# Recognition of a DUF1902 protein by an antibody Fv

The target was a DUF1902 domain-containing protein from a Gammaproteobacteria bacterium, and the sequence used may represent just one of its domains.

Target sequence: MAVRYEPSILYKNFDITPIIRIFDDGTESAAQYIITDVEGNDIGDPVDSLGDACRLIDSLNEMLELDDISETTFAIANKRSA

The binding site had two adjoining parts. In one, the strand residues Phe14, Ile35 and Thr36 lay beside a loop carrying Asp37, Glu39, Asn41, Asp42 and Ile43. In the other, a helical stretch presented Leu56, Leu60, Met63 and Leu64 among more polar residues, and led into a loop at Leu66 and Asp67. The surface thus mixed hydrophobic side chains with numerous acidic ones.

The binder was an antibody Fv, made of heavy and light variable domains.

Starting design: VH: QVQLQESGPGLVKPSETLSLTCTVSGGSISGLLIFWGWIRQPPGKGLEWIGSIWHSGRTKYNPSLKSRVTISVDTSKNQFSLKMNSMTAADTAVYYCARLALNYDRPSMEIQGAYLDYWGQGTLVTVSS VL: QSALTQPPSVSGAPGQRVAISCTGSSANDLGGNPVHWYQQLPRTAPKLLIYGEDERPSGVPDRFSGSQSGTSASLVITGLQPEDEADYFCQSLGRGGKYHVFGTGTKVTVL

This is the structural model for those sequences.
Amino acid sequence: MAVRYEPSILYKNFDITPIIRIFDDGTESAAQYIITDVEGNDIGDPVDSLGDACRLIDSLNEMLELDDISETTFAIANKRSA
Amino acid sequence: QVQLQESGPGLVKPSETLSLTCTVSGGSISGLLIFWGWIRQPPGKGLEWIGSIWHSGRTKYNPSLKSRVTISVDTSKNQFSLKMNSMTAADTAVYYCARLALNYDRPSMEIQGAYLDYWGQGTLVTVSS
Amino acid sequence: QSALTQPPSVSGAPGQRVAISCTGSSANDLGGNPVHWYQQLPRTAPKLLIYGEDERPSGVPDRFSGSQSGTSASLVITGLQPEDEADYFCQSLGRGGKYHVFGTGTKVTVL
Repeated sequence: MAVRYEPSILYKNFDITPIIRIFDDGTESAAQYIITDVEGNDIGDPVDSLGDACRLIDSLNEMLELDDISETTFAIANKRSA
Repeated sequence: QVQLQESGPGLVKPSETLSLTCTVSGGSISGLLIFWGWIRQPPGKGLEWIGSIWHSGRTKYNPSLKSRVTISVDTSKNQFSLKMNSMTAADTAVYYCARLALNYDRPSMEIQGAYLDYWGQGTLVTVSS
Repeated sequence: QSALTQPPSVSGAPGQRVAISCTGSSANDLGGNPVHWYQQLPRTAPKLLIYGEDERPSGVPDRFSGSQSGTSASLVITGLQPEDEADYFCQSLGRGGKYHVFGTGTKVTVL
């Protein structure tokens, strides 16, 4: 079984990449979708549709925004090093 | 397989600051659906979540501890750390680091919390003069 | 910090069924958030047992099952074994979705 990667789709600063599994008999799966950020961090397991990928990204951004500016300020302060 | 190991002093004097580090091996600290957390357990008692941190440095803290807790991450060392100020005897506990995996509902894709799928072995911290 | 409520202890003979409840408090109701369960064997770290209210990680026997309805969740152990003697904790999101809370813990004794 092989995997083919299709061109990525940009959504709210994330790349959504379709993947298609190719079975030993040459038949292909429906596409699944992986999500990566600009640094290459990913979600692990793929999701089943582009709509699902967009909804998961929206939910992740909402969760992070609820932690707001004070969390970002703390992160910047903690990145200082010698 | 992901493994976590706590390190730091086992004895802290009252009013001083606890400093612990968790080293992650067998996997990257970076991941979009992963947080890294600190949990404590007083001897013979239950579990208390202290706080968690995302690879970007974003944090969430237990409201009851927030005024004296700082969690930080160093992705280049695959480590995250806990500092807790103004320690008292009530803070004597086993301190665990853990990985939190975000839980999401498959039909809606809404994130609905997180579960702790890998834990360190724990380190006893005693606060005594 | 408020905890989720669990019975302090339950017991059963080998082969029997035991159930552990996990209920929200006025400060930390379950509010539709999935409950997760952890097993803590004596003198060890907790281990994930059930996540997403009813999902079993690889390696967890199918005699462990979870369910959730309304403001209450339940962990059921069927075919109770001596090695199941441990403390069990539930966990979910706290009020407002911003922090994590654990249950008070339940000691399972195998008679």

Binder residues carry the prefix H: or L: for the heavy or light chain, and target residues have none. Numbering is sequential along each chain. At the outset, CDR-H1 met the strands and their neighbouring loop, CDR-H3 lay along the helix, and CDR-H2 reached Asn41, Leu64 and Asp67.

All structures here were computed rather than measured, so every effect on binding should be read as a prediction. Each mutant was built on, and compared with, the best design up to that point, called the baseline.

## 1. H:Ser30Glu and H:Ser108Leu

With H:Ser30Glu and H:Ser108Leu together, the modelled interface deteriorated, and the starting design remained the baseline. H:Ser30, in CDR-H1, had only grazed Asn41, whereas the glutamate brought a negative charge close to Glu39. In CDR-H3, the leucine made no more of Arg55 than the faint contact H:Ser108 had made. Repulsion from the acidic loop was a plausible cause, although the two mutations were not separated.

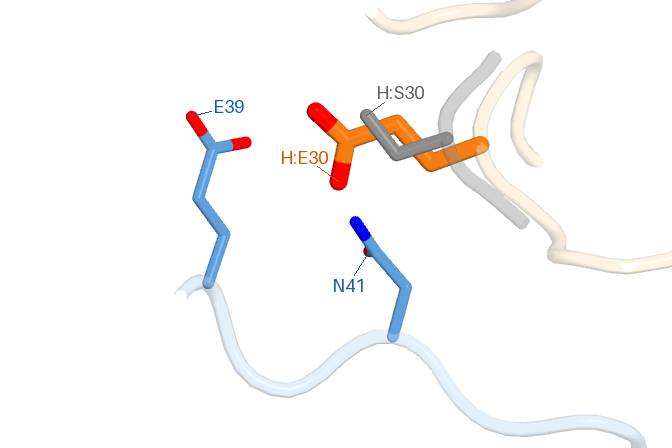
H:Ser30Glu with target Glu39 and Asn41, showing the old side chain in gray, the new one in orange and the target's residues in blue. The close-ups each come from a single predicted structure, whose polar contacts are dashed; only those that persist from model to model count as bonds in the text.

## 2. H:Trp54Asn and H:Glu110Lys

Pairing H:Trp54Asn with H:Glu110Lys improved the modelled interface, and both mutations entered the baseline. H:Trp54, in CDR-H2, had packed against Leu64, while the smaller asparagine had no stable contact with the target. Position 110, in CDR-H3, brushed Ser59 both before and after its charge was reversed. Elsewhere, H:Leu33 gained packing against Leu60, and L:Lys98 formed a hydrogen bond to Ser70.

Removing the bulky indole may have let the loops settle differently, and lysine may have suited the acidic target better than glutamate. Neither mutation could be credited alone.

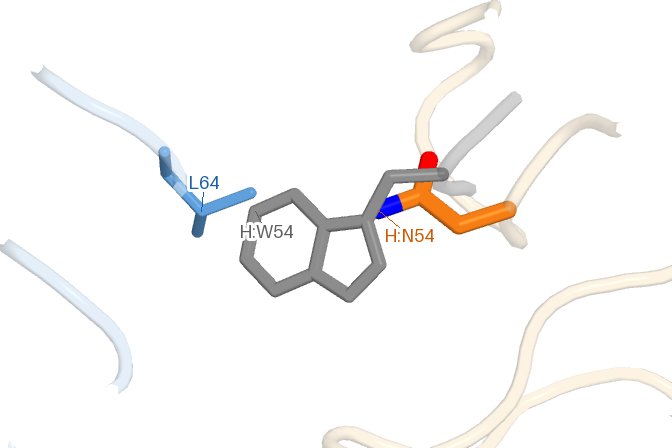
H:Trp54Asn with target Leu64.

## 3. H:Ser30Gly

The modelled interface improved with H:Ser30Gly, which was carried forward. Glycine, like serine, made only glancing contact with Asn41, and the hydrogen bond from L:Lys98 to Ser70 disappeared, so the contacts did not explain the gain. Glycine allows backbone conformations that other residues disfavour, which might have eased the fit of CDR-H1.

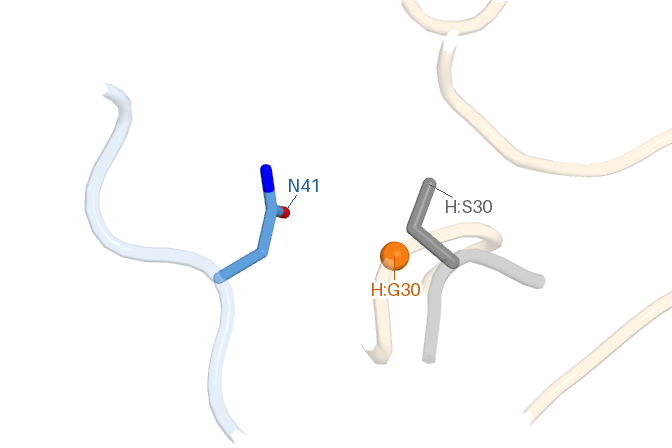
H:Ser30Gly with target Asn41.

## 4. H:Tyr61Leu

H:Tyr61Leu left the modelled interface essentially unchanged and was not retained. Neither the tyrosine nor the leucine at this CDR-H2 position held a steady contact with the target. Exchanging an aromatic ring for an aliphatic side chain apparently mattered little where neither engaged the site.

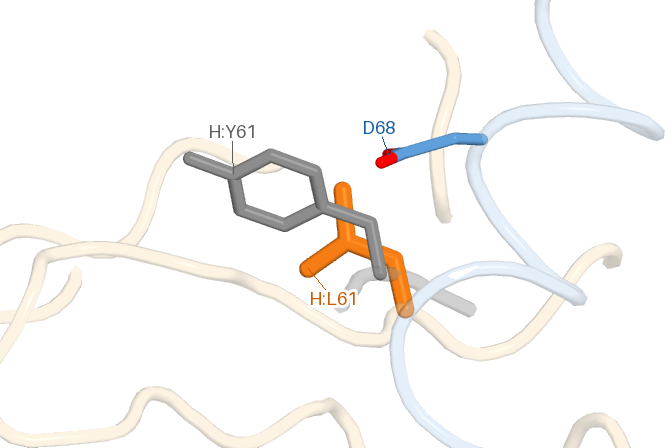
H:Tyr61Leu with target Asp68.

## 5. H:Lys60Phe

Introducing H:Lys60Phe improved the modelled interface, and this mutant became the baseline. The CDR-H2 lysine had formed a salt bridge with Asp67 in the starting design, but by this stage it donated a hydrogen bond to the backbone of Met63. Phenylalanine gave up that bond and packed against Met63 instead.

The flexible, nonpolar side chain of methionine is a good partner for an aromatic ring. Covering it was probably worth more than a polar bond for which water could compete.

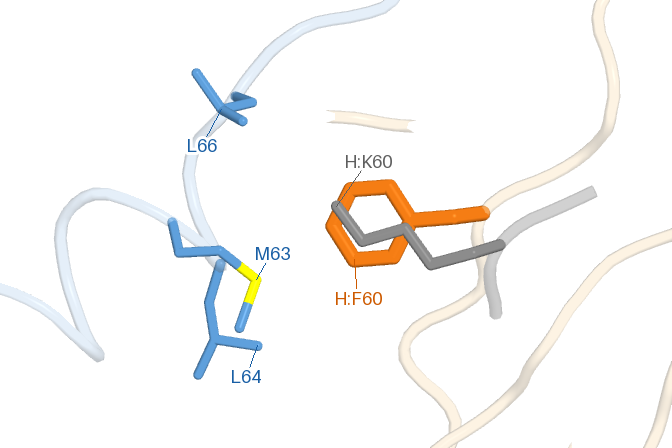
H:Lys60Phe with target Met63, Leu64 and Leu66.

## 6. H:Leu32Asp

On introduction of H:Leu32Asp, the modelled interface deteriorated sharply, and the mutation was discarded. H:Leu32, in CDR-H1, had nestled among Phe14, Ile35, Thr36, Asp37, Asn41, Asp42 and Ile43, with its backbone hydrogen-bonded to that of Asp42. Aspartate kept only the packing with Ile43 and placed its charge near Asp37. The damage also spread: H:Leu33 lost Leu60, and H:His55 lost both its packing and its hydrogen bond with Asn41.

A carboxylate is costly to remove from water, and a partly hydrophobic pocket with an acidic rim presumably offered little in return.

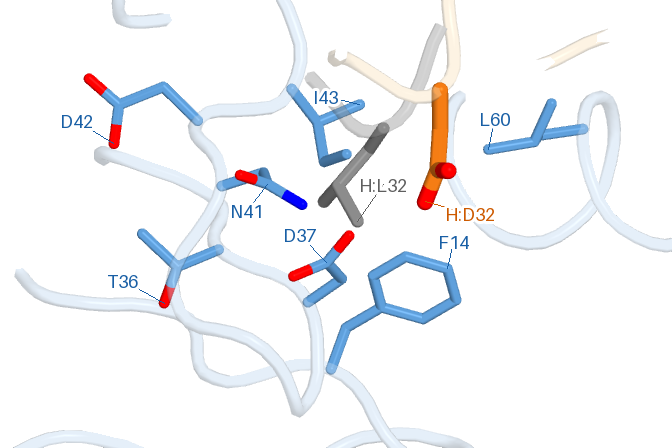
H:Leu32Asp with target Phe14, Thr36, Asp37, Asn41, Asp42, Ile43 and Leu60.

## 7. H:Phe60Arg and H:Ser108Thr

The combination of H:Phe60Arg and H:Ser108Thr caused the modelled interface to deteriorate, so neither was kept. Arginine traded the packing on Met63 for a salt bridge with Asp67, while threonine, like serine, scarcely reached Arg55. Nearby, H:Arg58 gained a salt bridge with Asp68, but H:Phe35 lost its packing on Leu64.

The new ion pairs apparently failed to repay the lost hydrophobic contact, although this mutant alone could not divide responsibility between the two mutations.

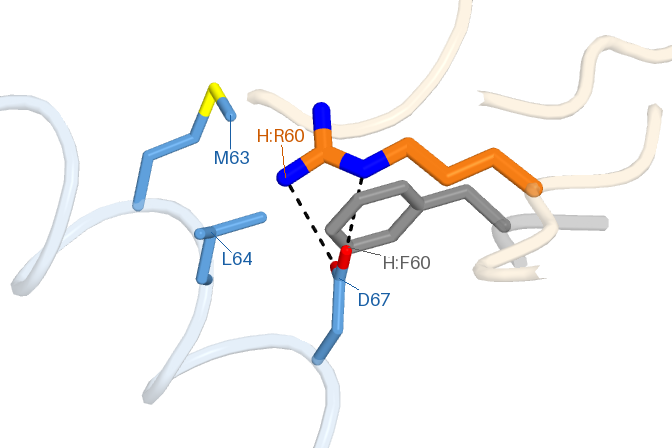
H:Phe60Arg with target Met63, Leu64 and Asp67.

## 8. H:Asn54Asp

H:Asn54Asp made the modelled interface deteriorate, and asparagine stayed in the baseline. Both side chains lay in marginal contact with Leu64, but with aspartate its neighbours let go: H:Phe35 no longer packed on Leu64, and H:Arg58 lost its hydrogen bond to that residue's backbone.

Since asparagine and aspartate are nearly identical in size, the likely cause was the added negative charge or the loss of the amide's hydrogen-bond donor. A small side chain was evidently not sufficient here.

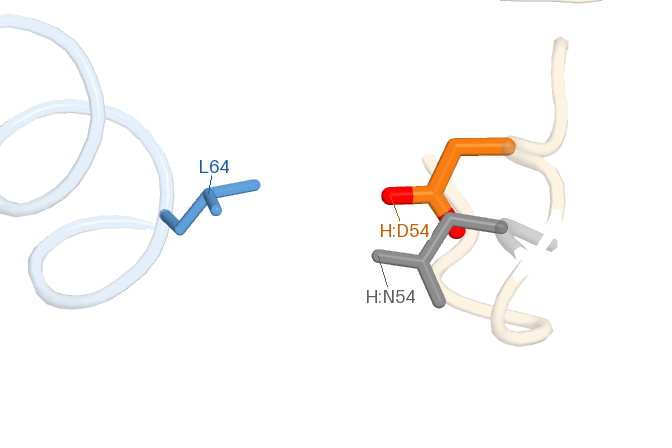
H:Asn54Asp with target Leu64.

## 9. H:Ser108Thr

Tested by itself, H:Ser108Thr had no appreciable effect on the modelled interface and was not adopted. The extra methyl group left the tenuous contact with Arg55 as it was. This result clarified mutant 7, which had been built on the same baseline: the deterioration there could now be attributed mainly to H:Phe60Arg.

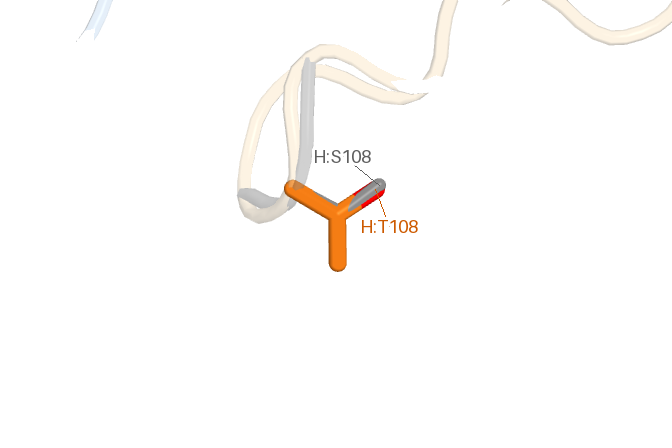
H:Ser108Thr, with no target residue close enough to be drawn.

## 10. L:Gly97Glu

The modelled interface held steady under L:Gly97Glu, and the baseline was unaltered. This CDR-L3 position just skimmed Leu66, whether occupied by glycine or glutamate. An added acid was therefore not always harmful against this target, and here it could probably remain in solvent at the edge of the site.

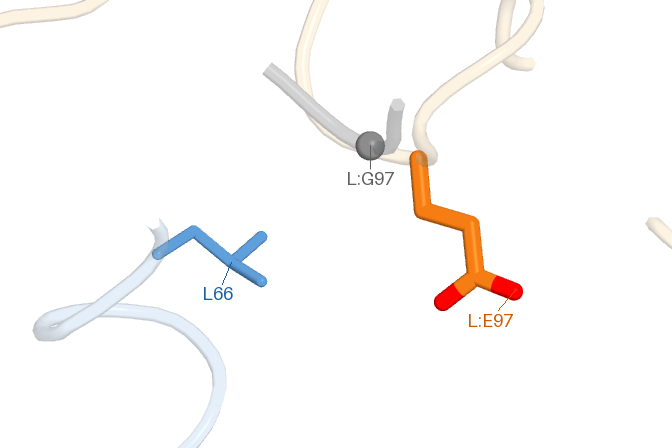
L:Gly97Glu with target Leu66.

## 11. H:Lys110Arg

After H:Lys110Arg, the modelled interface was much as before, so lysine was retained. Arginine preserved both the positive charge and the slight contact with Ser59, and its guanidinium group found no new partner. The two bases seemed interchangeable, though the comparison could not show whether a positive charge was needed.

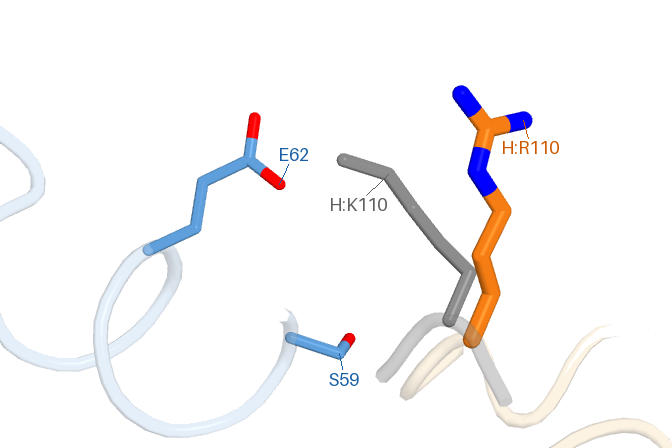
H:Lys110Arg with target Ser59 and Glu62.

## 12. L:Gly31Glu and L:Arg95Lys

Together, L:Gly31Glu and L:Arg95Lys neither improved nor impaired the modelled interface to any clear degree, and both were set aside. Neither position, in CDR-L1 and CDR-L3 respectively, had a persistent contact with the target before or after mutation. The result was consistent with both lying outside the working interface.

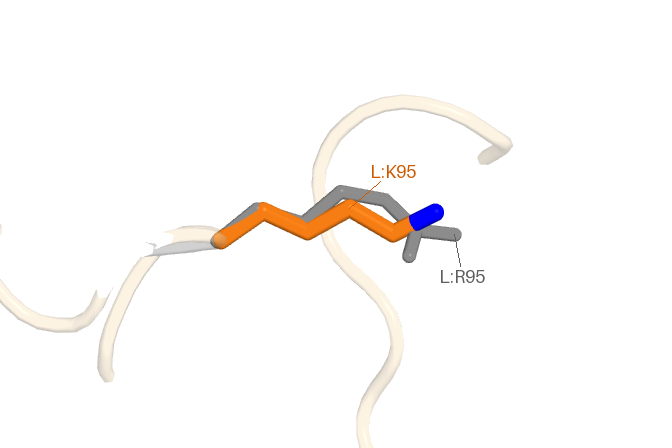
L:Arg95Lys, with the old binder laid onto the new pose and no target residue close enough to be drawn.

## 13. H:Leu102Ala

The modelled interface deteriorated with H:Leu102Ala, and the leucine was kept. From CDR-H3, H:Leu102 had packed against Met63, a contact that the shorter alanine did not maintain. H:Phe60 also lost Met63, H:Leu33 lost Leu60, and L:Lys98 lost its packing on Leu66.

The reach of these losses suggested that H:Leu102 supported a cooperative hydrophobic cluster, holding several loops in position against the helix.

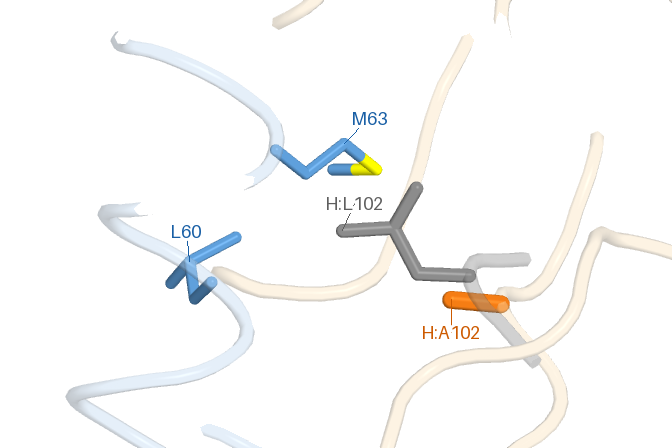
H:Leu102Ala with target Leu60 and Met63.

## 14. L:Gly96Glu

L:Gly96Glu made little difference to the modelled interface and was not carried forward. Glycine and glutamate alike made only fleeting contact with Leu66. As at the adjacent position 97, this edge of CDR-L3 appeared to have room for a charged side chain but to gain nothing from it.

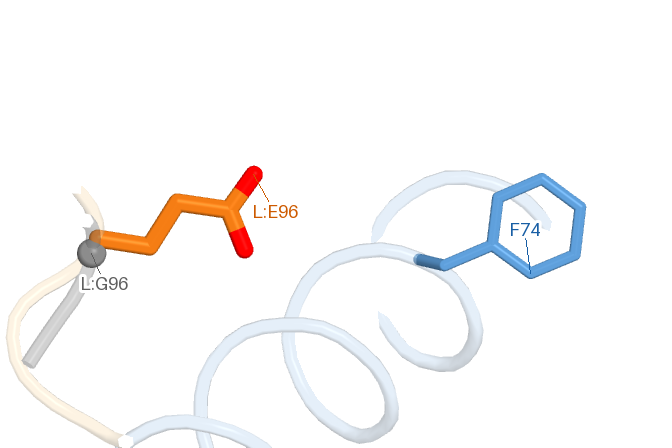
L:Gly96Glu with target Phe74.

## 15. H:Leu32Phe

With H:Leu32Phe, the modelled interface deteriorated severely, and the baseline stood. Phenylalanine still packed against Phe14, Ile35, Asn41, Asp42 and Ile43, and it newly reached Leu60. However, it lost Thr36, Asp37 and the backbone hydrogen bond with Asp42, while H:His55 ceased to pack on Asn41.

The larger, rigid ring probably could not sit as leucine did, displacing the backbone from its partner. Taken with H:Leu32Asp, this suggested that the pocket selected for shape as well as hydrophobicity.

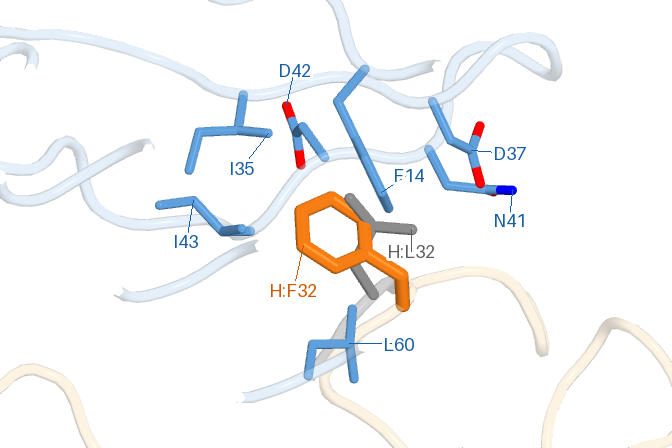
H:Leu32Phe with target Phe14, Ile35, Asp37, Asn41, Asp42, Ile43 and Leu60.

## The resulting design

The best design overall was mutant 5, which combined H:Ser30Gly, H:Trp54Asn, H:Lys60Phe and H:Glu110Lys. Its modelled interface was greatly improved over that of the starting design and was predicted with confidence.

Final design: VH: QVQLQESGPGLVKPSETLSLTCTVSGGSIGGLLIFWGWIRQPPGKGLEWIGSINHSGRTFYNPSLKSRVTISVDTSKNQFSLKMNSMTAADTAVYYCARLALNYDRPSMKIQGAYLDYWGQGTLVTVSS VL: QSALTQPPSVSGAPGQRVAISCTGSSANDLGGNPVHWYQQLPRTAPKLLIYGEDERPSGVPDRFSGSQSGTSASLVITGLQPEDEADYFCQSLGRGGKYHVFGTGTKVTVL

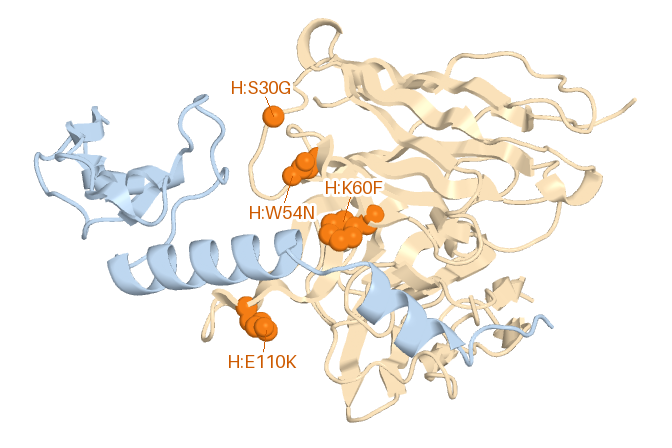
The whole final complex, with the target in pale blue, the binder in pale orange and the side chains that differ from the start as orange spheres.

## What the target asked of a binder

The predictions favoured a hydrophobic interface carried mostly by the heavy chain. Its most sensitive tested position was H:Leu32, where leucine fitted between the strands and the acidic loop while keeping a backbone hydrogen bond to Asp42. Around Met63, the models preferred a full-sized hydrophobic residue at H:102 and phenylalanine over either base at H:60, with H:Phe35 completing the cluster.

Several residues were never mutated, so their roles rested on modelled contacts alone. H:Leu33, H:Tyr104, H:Met109 and H:Ile111 covered the helix around Leu56 and Leu60, and L:Lys98 packed against Leu66 and Asp67. Hydrogen bonds ran from H:His55 to Asn41, from H:Arg58 to the backbones of Leu64 and Leu66, and from the backbone of H:Ile111 to Ser59.

At the margins, the predictions favoured glycine at H:30 and neutral asparagine at H:54 together with a base at H:110, and were largely indifferent to the light-chain mutations tried. They argued against acids at H:32 and H:54, and probably at H:30, against an aromatic ring at H:32, and against shortening H:Leu102 or trading the packing on Met63 for a salt bridge.